The target was the malonate decarboxylase acyl carrier protein.

Target sequence: MESFLFTHPATKSIDRPAHVGVVGSGDLEIILEPNDQATVEVSIRTHVTGHKATWEAVIKRFFEQHDIAANVKINDFGATPGMVAMRLAQAVEVSSYD

Starting binder sequence: SDEEDDKRMYRFMTQMVEDAIDVAKEEIENGKGTPEEIIERVASELIGDMAFYYAIRMAVRAARQ

In silico complex, binder last:
Amino acid sequence: MESFLFTHPATKSIDRPAHVGVVGSGDLEIILEPNDQATVEVSIRTHVTGHKATWEAVIKRFFEQHDIAANVKINDFGATPGMVAMRLAQAVEVSSYD
Amino acid sequence: SDEEDDKRMYRFMTQMVEDAIDVAKEEIENGKGTPEEIIERVASELIGDMAFYYAIRMAVRAARQ
Repeated sequence: MESFLFTHPATKSIDRPAHVGVVGSGDLEIILEPNDQATVEVSIRTHVTGHKATWEAVIKRFFEQHDIAANVKINDFGATPGMVAMRLAQAVEVSSYD
Repeated sequence: SDEEDDKRMYRFMTQMVEDAIDVAKEEIENGKGTPEEIIERVASELIGDMAFYYAIRMAVRAARQ
């Protein structure tokens, strides 16, 4: 098991906490919580080791295109980059009253 | 509007392609297999992920109508 912390600048707060995904093979669990910072802070726990650069690239690209200020907790069980992006997009959508 | 949702879906799928390309490059550079093995796997996963994403978005659109 590996753990990583990434941060990225952000300006737009979320409307409410979000909890999406499942703890299962090829998927991930994501929890979004509001913060009072101009950042998104992404804390990752993954059961698949040796992919830190891969995680950094996917996270950076996602939050370059999605401006949210939040604390993001990810518990990964071997998700593909596309599954990571889809669960993150789901979490962002759930966190909005729209 | 459906037109704006379509554009958002297209943009998102384009990002998925860029993510997949970058991941494949990193895996090739890191020796995680032969380039052919890595490219075939990443492409297969990308196609599956794009199809799944599209299906979800169309289901959501249908539920709003």

All structures and binding effects described here were computed, not measured.

In the first step, the binder carrying p.Gln15Glu was predicted to bind far less well than the starting design, which remained the template (the best design so far). Gln15, in binder helix 1, had only grazed target Arg61 and Gln65. Although an acid might seem suited to a nearby arginine, the variant could not be placed reliably, and the original contacts did not explain why.

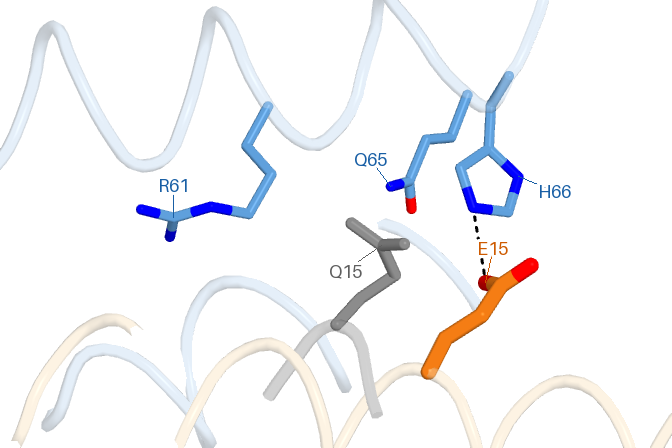
The p.Gln15Glu site, with the old side chain in gray, the new one in orange and target Arg61, Gln65 and His66 in blue. These views use one predicted model apiece and draw its polar contacts as dashes; the discussion ignores those that don't recur across predictions.

With p.Lys32Gln, the target was expected to be held more weakly. Lys32, in the binder's loop, had hydrogen-bonded to target His51 and the backbone of Gly50. The shorter, uncharged glutamine may have been a poorer partner for that target loop, although no dependable complex emerged to show this.

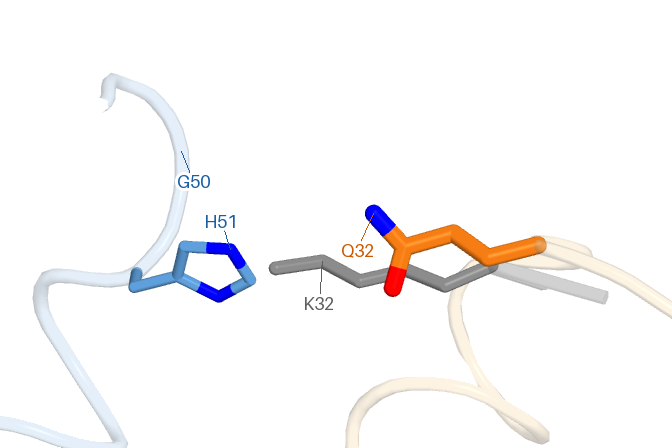
The p.Lys32Gln site with target Gly50 and His51.

Predicted affinity fell with p.Glu26Asp. Glu26, in binder helix 1, had rested against target Ala53 and hydrogen-bonded to the backbone of Thr54. The variant's placement was uncertain, but because aspartate keeps the charge on a shorter side chain, the result suggested that reach mattered.

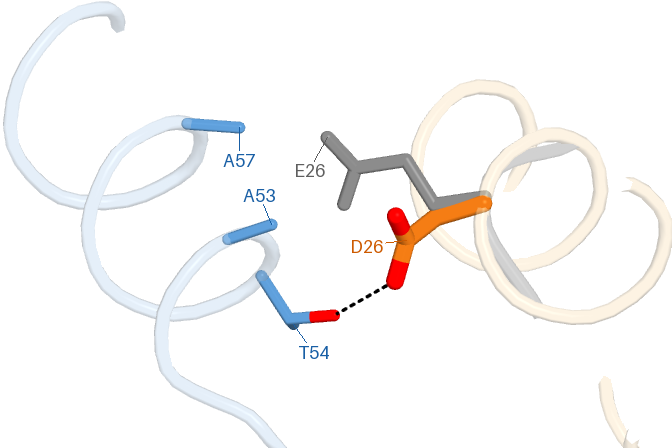
The p.Glu26Asp site with target Ala53, Thr54 and Ala57.

The replacement p.Asp19Gln was highly detrimental to modelled binding. Asp19, in binder helix 1, had formed a salt bridge with target Arg61, which a neutral amide cannot reproduce. Loss of this pairing may explain why no convincing binding mode was found.

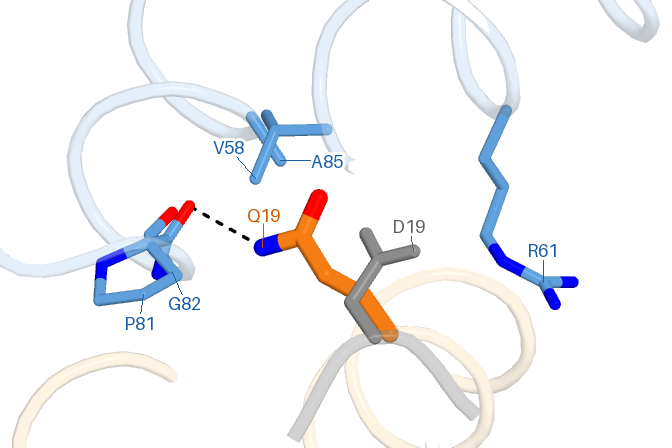
The p.Asp19Gln site with target Val58, Arg61, Pro81, Gly82 and Ala85.

The outcome of p.Val23Leu/p.Ile56Trp was a large predicted gain in binding, and this variant became the template. In binder helix 1, Val23 had touched only target Pro81, whereas Leu23 also reached His51 and Thr54. In helix 2, Ile56 had made no lasting contact, whereas the broad ring of Trp56 lay against target Ala89 and Gln90. Hydrogen bonds also shifted, with binder Glu27 replacing Lys32 as a partner of target His51. Both larger side chains plausibly covered more surface, but their contributions could not be separated.

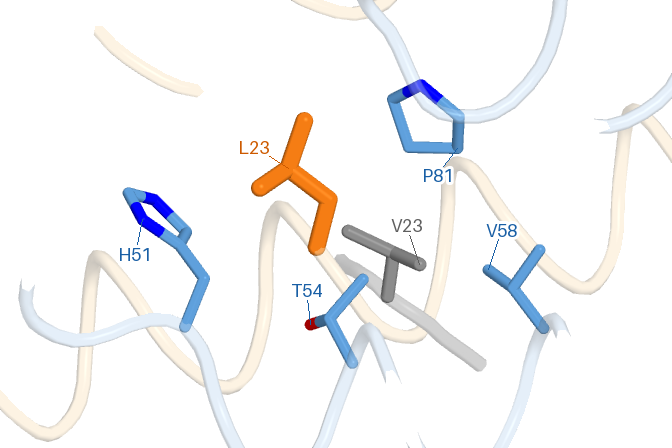
The p.Val23Leu site with target His51, Thr54, Val58 and Pro81.

Computationally, the binder carrying p.Tyr10Ala bound much less favorably than the template. Neither residue at this helix 1 position made a sustained contact with the target, yet binder Glu18 and Asp19 lost their packing against target Arg61 and Val58, respectively. Tyrosine may have supported the binder's own structure, but direct contacts offered no explanation.

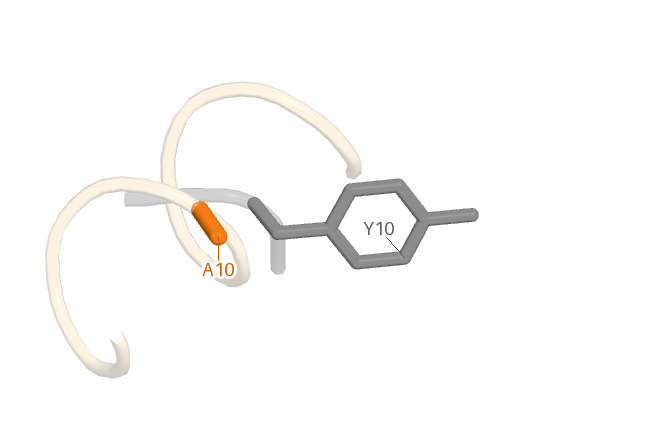
The p.Tyr10Ala site, with no target residue close enough to be drawn.

A much weaker hold on the target was predicted for p.Asp19Met. The binder's methionine kept the packing against target Val58 and also lay against Arg61 and Pro81, but the salt bridge to Arg61 was gone. Together with the glutamine variant, this suggested that position 19 needed a short, acidic side chain more than it needed extra nonpolar contact.

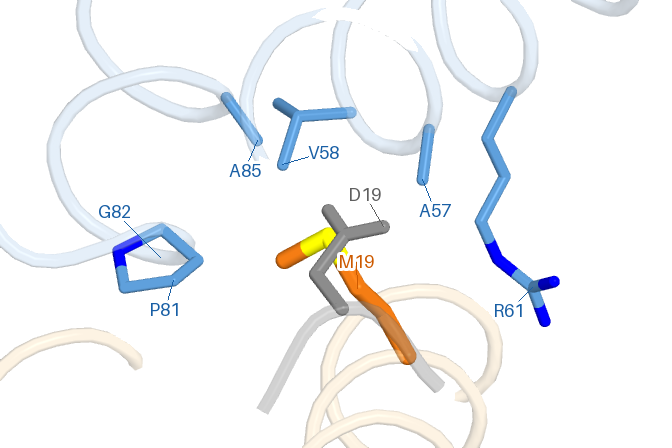
The p.Asp19Met site with target residues including Val58, Arg61 and Pro81.

With p.Phe12Val, computed affinity dropped. The ring of Phe12, in binder helix 1, had spanned target His66, Ala85, Met86 and Ala89, of which valine retained only Ala89. Binder Gln15 gained contacts with target Val58, Phe62 and Ala85, but these apparently did not make up for the missing ring on this largely nonpolar patch.

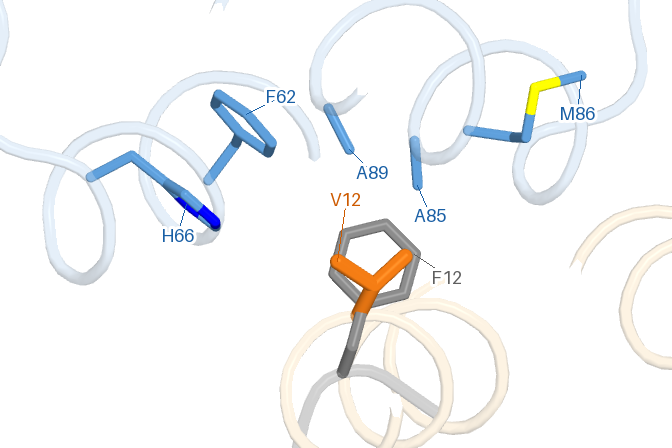
The p.Phe12Val site with target Phe62, His66, Ala85, Met86 and Ala89.

For predicted binding, p.Leu23Thr/p.Glu45Leu was strongly detrimental. Binder Leu23 had fitted against target His51, Thr54 and Pro81, and Glu45, in binder helix 2, against target Thr80. The step shortened one side chain and removed the other's charge beside a polar residue. No reliable complex was obtained, and neither replacement could be blamed alone.

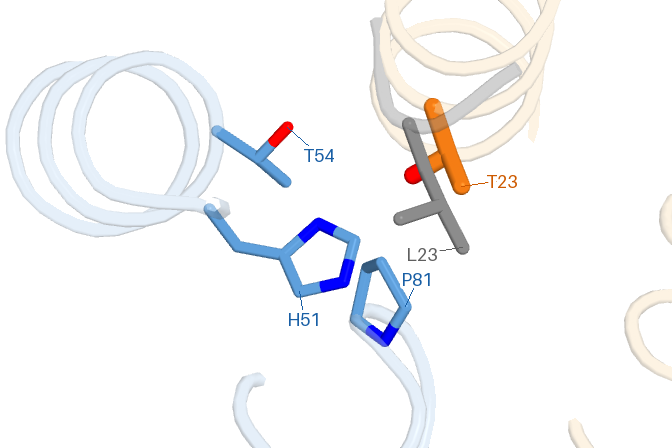
The p.Leu23Thr site with target His51, Thr54 and Pro81.

The replacement p.Leu23Asn brought a gain in modelled binding and was carried into the template. Binder Asn23 preserved the packing against target Thr54 and Pro81 and hydrogen-bonded to His51, which leucine had merely touched. Binder Glu27 also settled against that histidine. An amide of roughly leucine's shape appeared to suit this partly polar site.

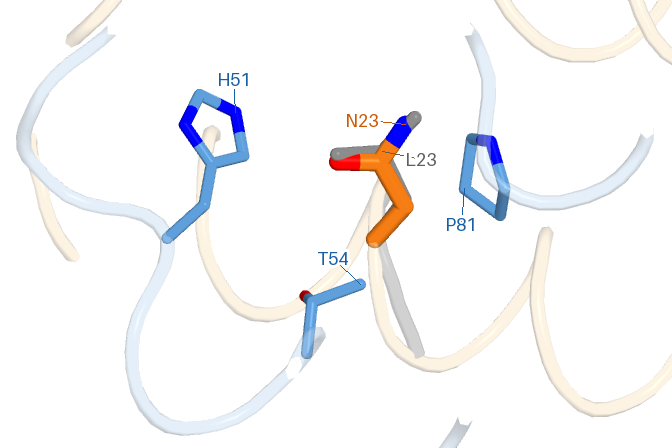
The p.Leu23Asn site with target His51, Thr54 and Pro81.

In the calculations, the binder carrying p.Glu26Tyr/p.Tyr53Trp bound far less favorably than the template. Binder Glu26 had hydrogen-bonded to the backbone of target Lys52, Ala53 and Thr54, and to the Thr54 side chain. A carboxylate suits the exposed amides at such a helix start, and tyrosine would be a poor mimic. However, binder Tyr53, which had leaned on target Met86 from helix 2, was enlarged too, so the cause remained unresolved, as did the variant's binding mode.

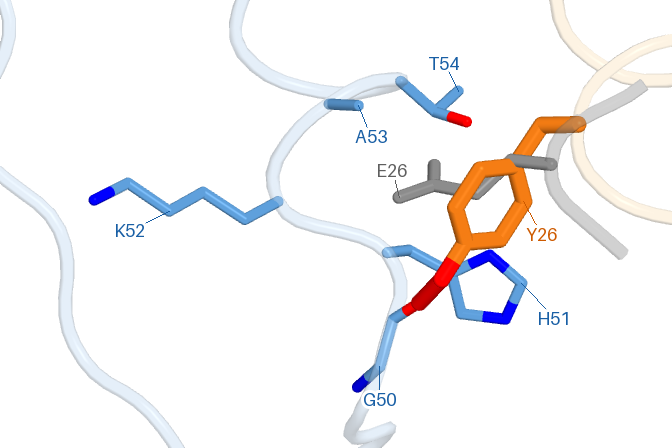
The p.Glu26Tyr site with target Gly50, His51, Lys52, Ala53 and Thr54.

With p.Phe52Lys, the target was expected to be held more tightly, and the template was updated. In binder helix 2, lysine lay against target Met86 as phenylalanine had, presumably through its aliphatic stem. A charged tip may have been better suited to nearby solvent, but the unchanged contacts did not account for the gain.

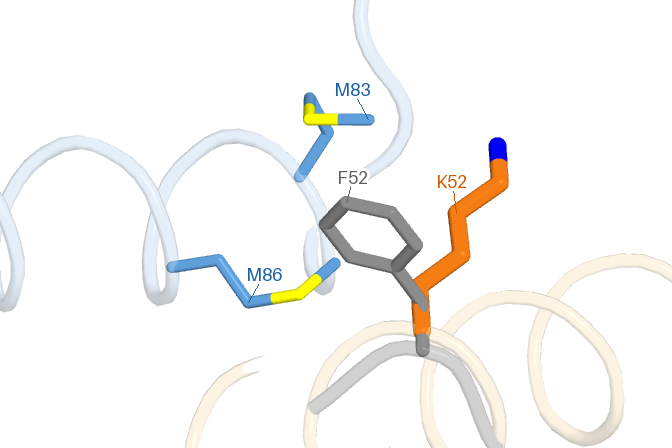
The p.Phe52Lys site with target Met83 and Met86.

Modelled affinity declined with p.Asn23Tyr. The binder's tyrosine still contacted target His51, Thr54 and Pro81, but the hydrogen bond to His51 disappeared, as did that from binder Glu26 to the backbone of target Lys52. The ring was probably too bulky to preserve the local polar network.

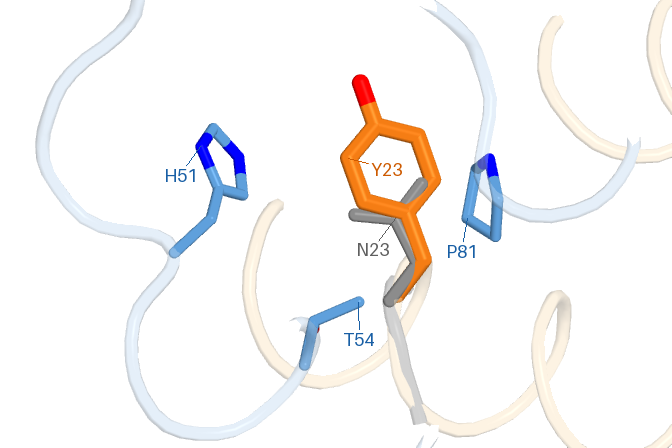
The p.Asn23Tyr site with target His51, Thr54 and Pro81.

The replacement p.Arg57Met was detrimental to computed binding. Arg57, in binder helix 2, had formed a salt bridge with target Glu93, whereas the uncharged methionine found no stable partner. No other contacts changed, which pointed to the lost charge pair as the cause.

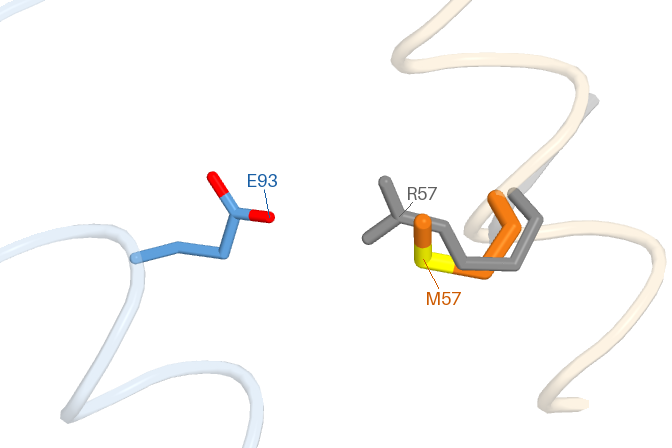
The p.Arg57Met site with target Glu93.

The outcome of p.Glu18Asp was no real change in predicted binding, and the template was kept. In binder helix 1, aspartate still lay against target Arg61 but no longer formed a salt bridge with it. That bridge seemed dispensable, perhaps because binder Asp19 and Asp22 still paired with the same arginine.

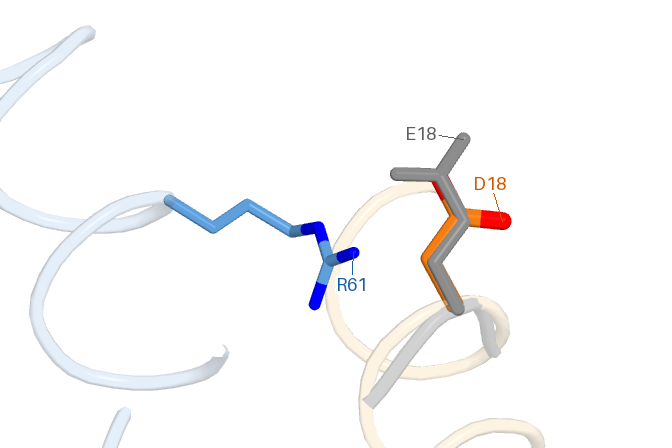
The p.Glu18Asp site with target Arg61.

Computationally, the binder carrying p.Phe12Val/p.Asn30Gln bound less well than the template. Binder Val12 only skimmed target Ala85 and Ala89, giving up the ring's contacts with Phe62, His66 and Met86. Further along helix 1, binder Gln30 kept the hydrogen bond that asparagine had made to the backbone of target Gly50. The earlier result for p.Phe12Val alone made it the likelier cause, although an effect of Gln30 was not excluded.

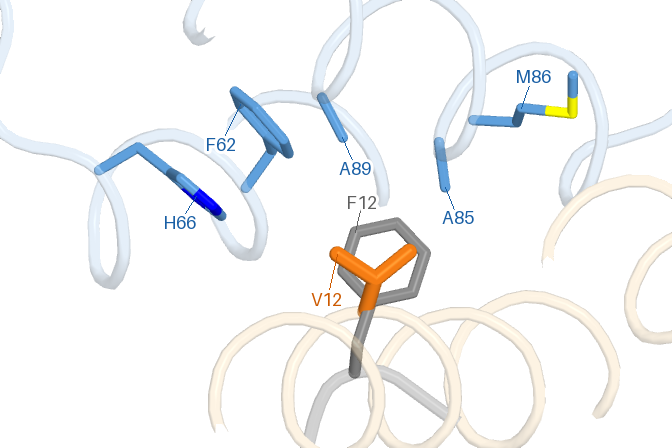
The p.Phe12Val site with target Phe62, His66, Ala85, Met86 and Ala89.

When p.Glu26Asp was applied to the current template, a weaker hold on the target was again predicted. The binder's aspartate only brushed target Gly50, Ala53 and Thr54, without glutamate's hydrogen bonds to the helix start. Binder Asn23 and Glu27 also lost their hydrogen bonds to target His51, suggesting that the longer acid helped to position its neighbours.

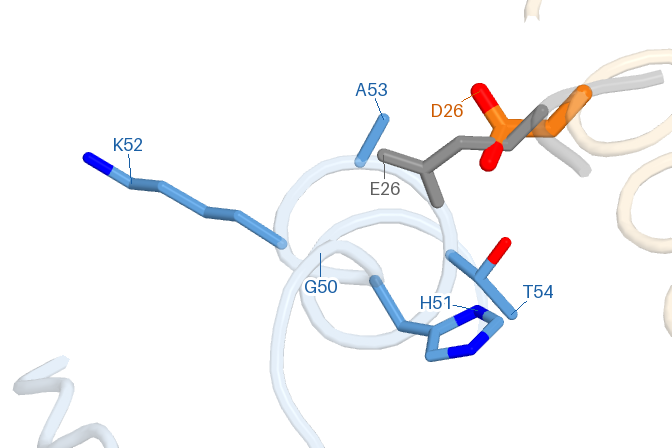
The p.Glu26Asp site with target Gly50, His51, Lys52, Ala53 and Thr54.

For modelled binding, p.Asp49Leu was severely detrimental. Asp49, in binder helix 2, had hydrogen-bonded to target Thr80 while fitting against Gly82 and Met86. Leucine cannot form that bond and may have crowded the site, although the variant gave no trustworthy complex to examine.

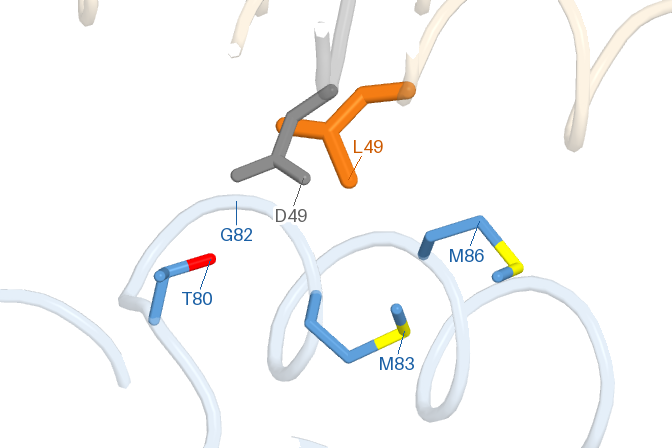
The p.Asp49Leu site with target Thr80, Gly82, Met83 and Met86.

With p.Arg11Asn, predicted affinity stayed about where it was, and the replacement was not retained. Both side chains at this position in binder helix 1 made only glancing contact with target Gln65, consistent with a peripheral site where length and charge mattered little.

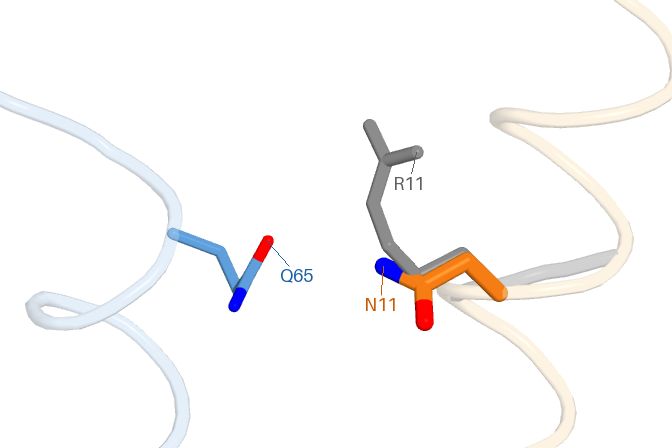
The p.Arg11Asn site with target Gln65.

The best design overall carried p.Val23Asn/p.Phe52Lys/p.Ile56Trp relative to the starting binder. It was predicted to bind far better than that binder, and its interface was modelled with confidence.

Final binder sequence: SDEEDDKRMYRFMTQMVEDAIDNAKEEIENGKGTPEEIIERVASELIGDMAKYYAWRMAVRAARQ

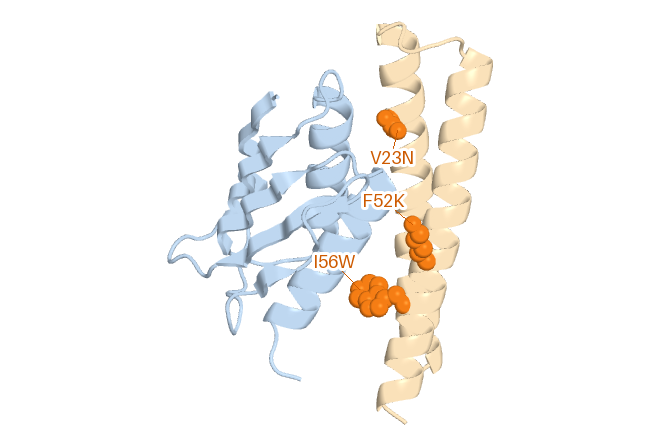
The whole final complex, with the target in pale blue, the binder in pale orange and the side chains that differ from the start as orange spheres.

In binder helix 1, the predictions favored an aromatic ring at position 12 over target Phe62, His66, Ala85, Met86 and Ala89, and an aspartate at 19 paired with target Arg61. They also favored a compact amide at 23, hydrogen-bonded to target His51, and a glutamate at 26 long enough to reach the backbone of target Lys52 to Thr54. In binder helix 2, they favored aspartate at 49 beside target Thr80, lysine over phenylalanine at 52 beside target Met86, and arginine at 57 opposite target Glu93. Binder Trp56 covered target Ala89, Gln90 and Glu93, although it was never tested alone.

Binder positions 11 and 18 tolerated the replacements tried. The predictions argued against neutralizing binder Asp19, Asp49, Arg57 or Lys32, shortening Phe12 or Glu26, and placing a bulky ring at 23. They also disfavored alanine at 10 and glutamate at 15, even though the original residues had shown little direct contact with the target when they were replaced.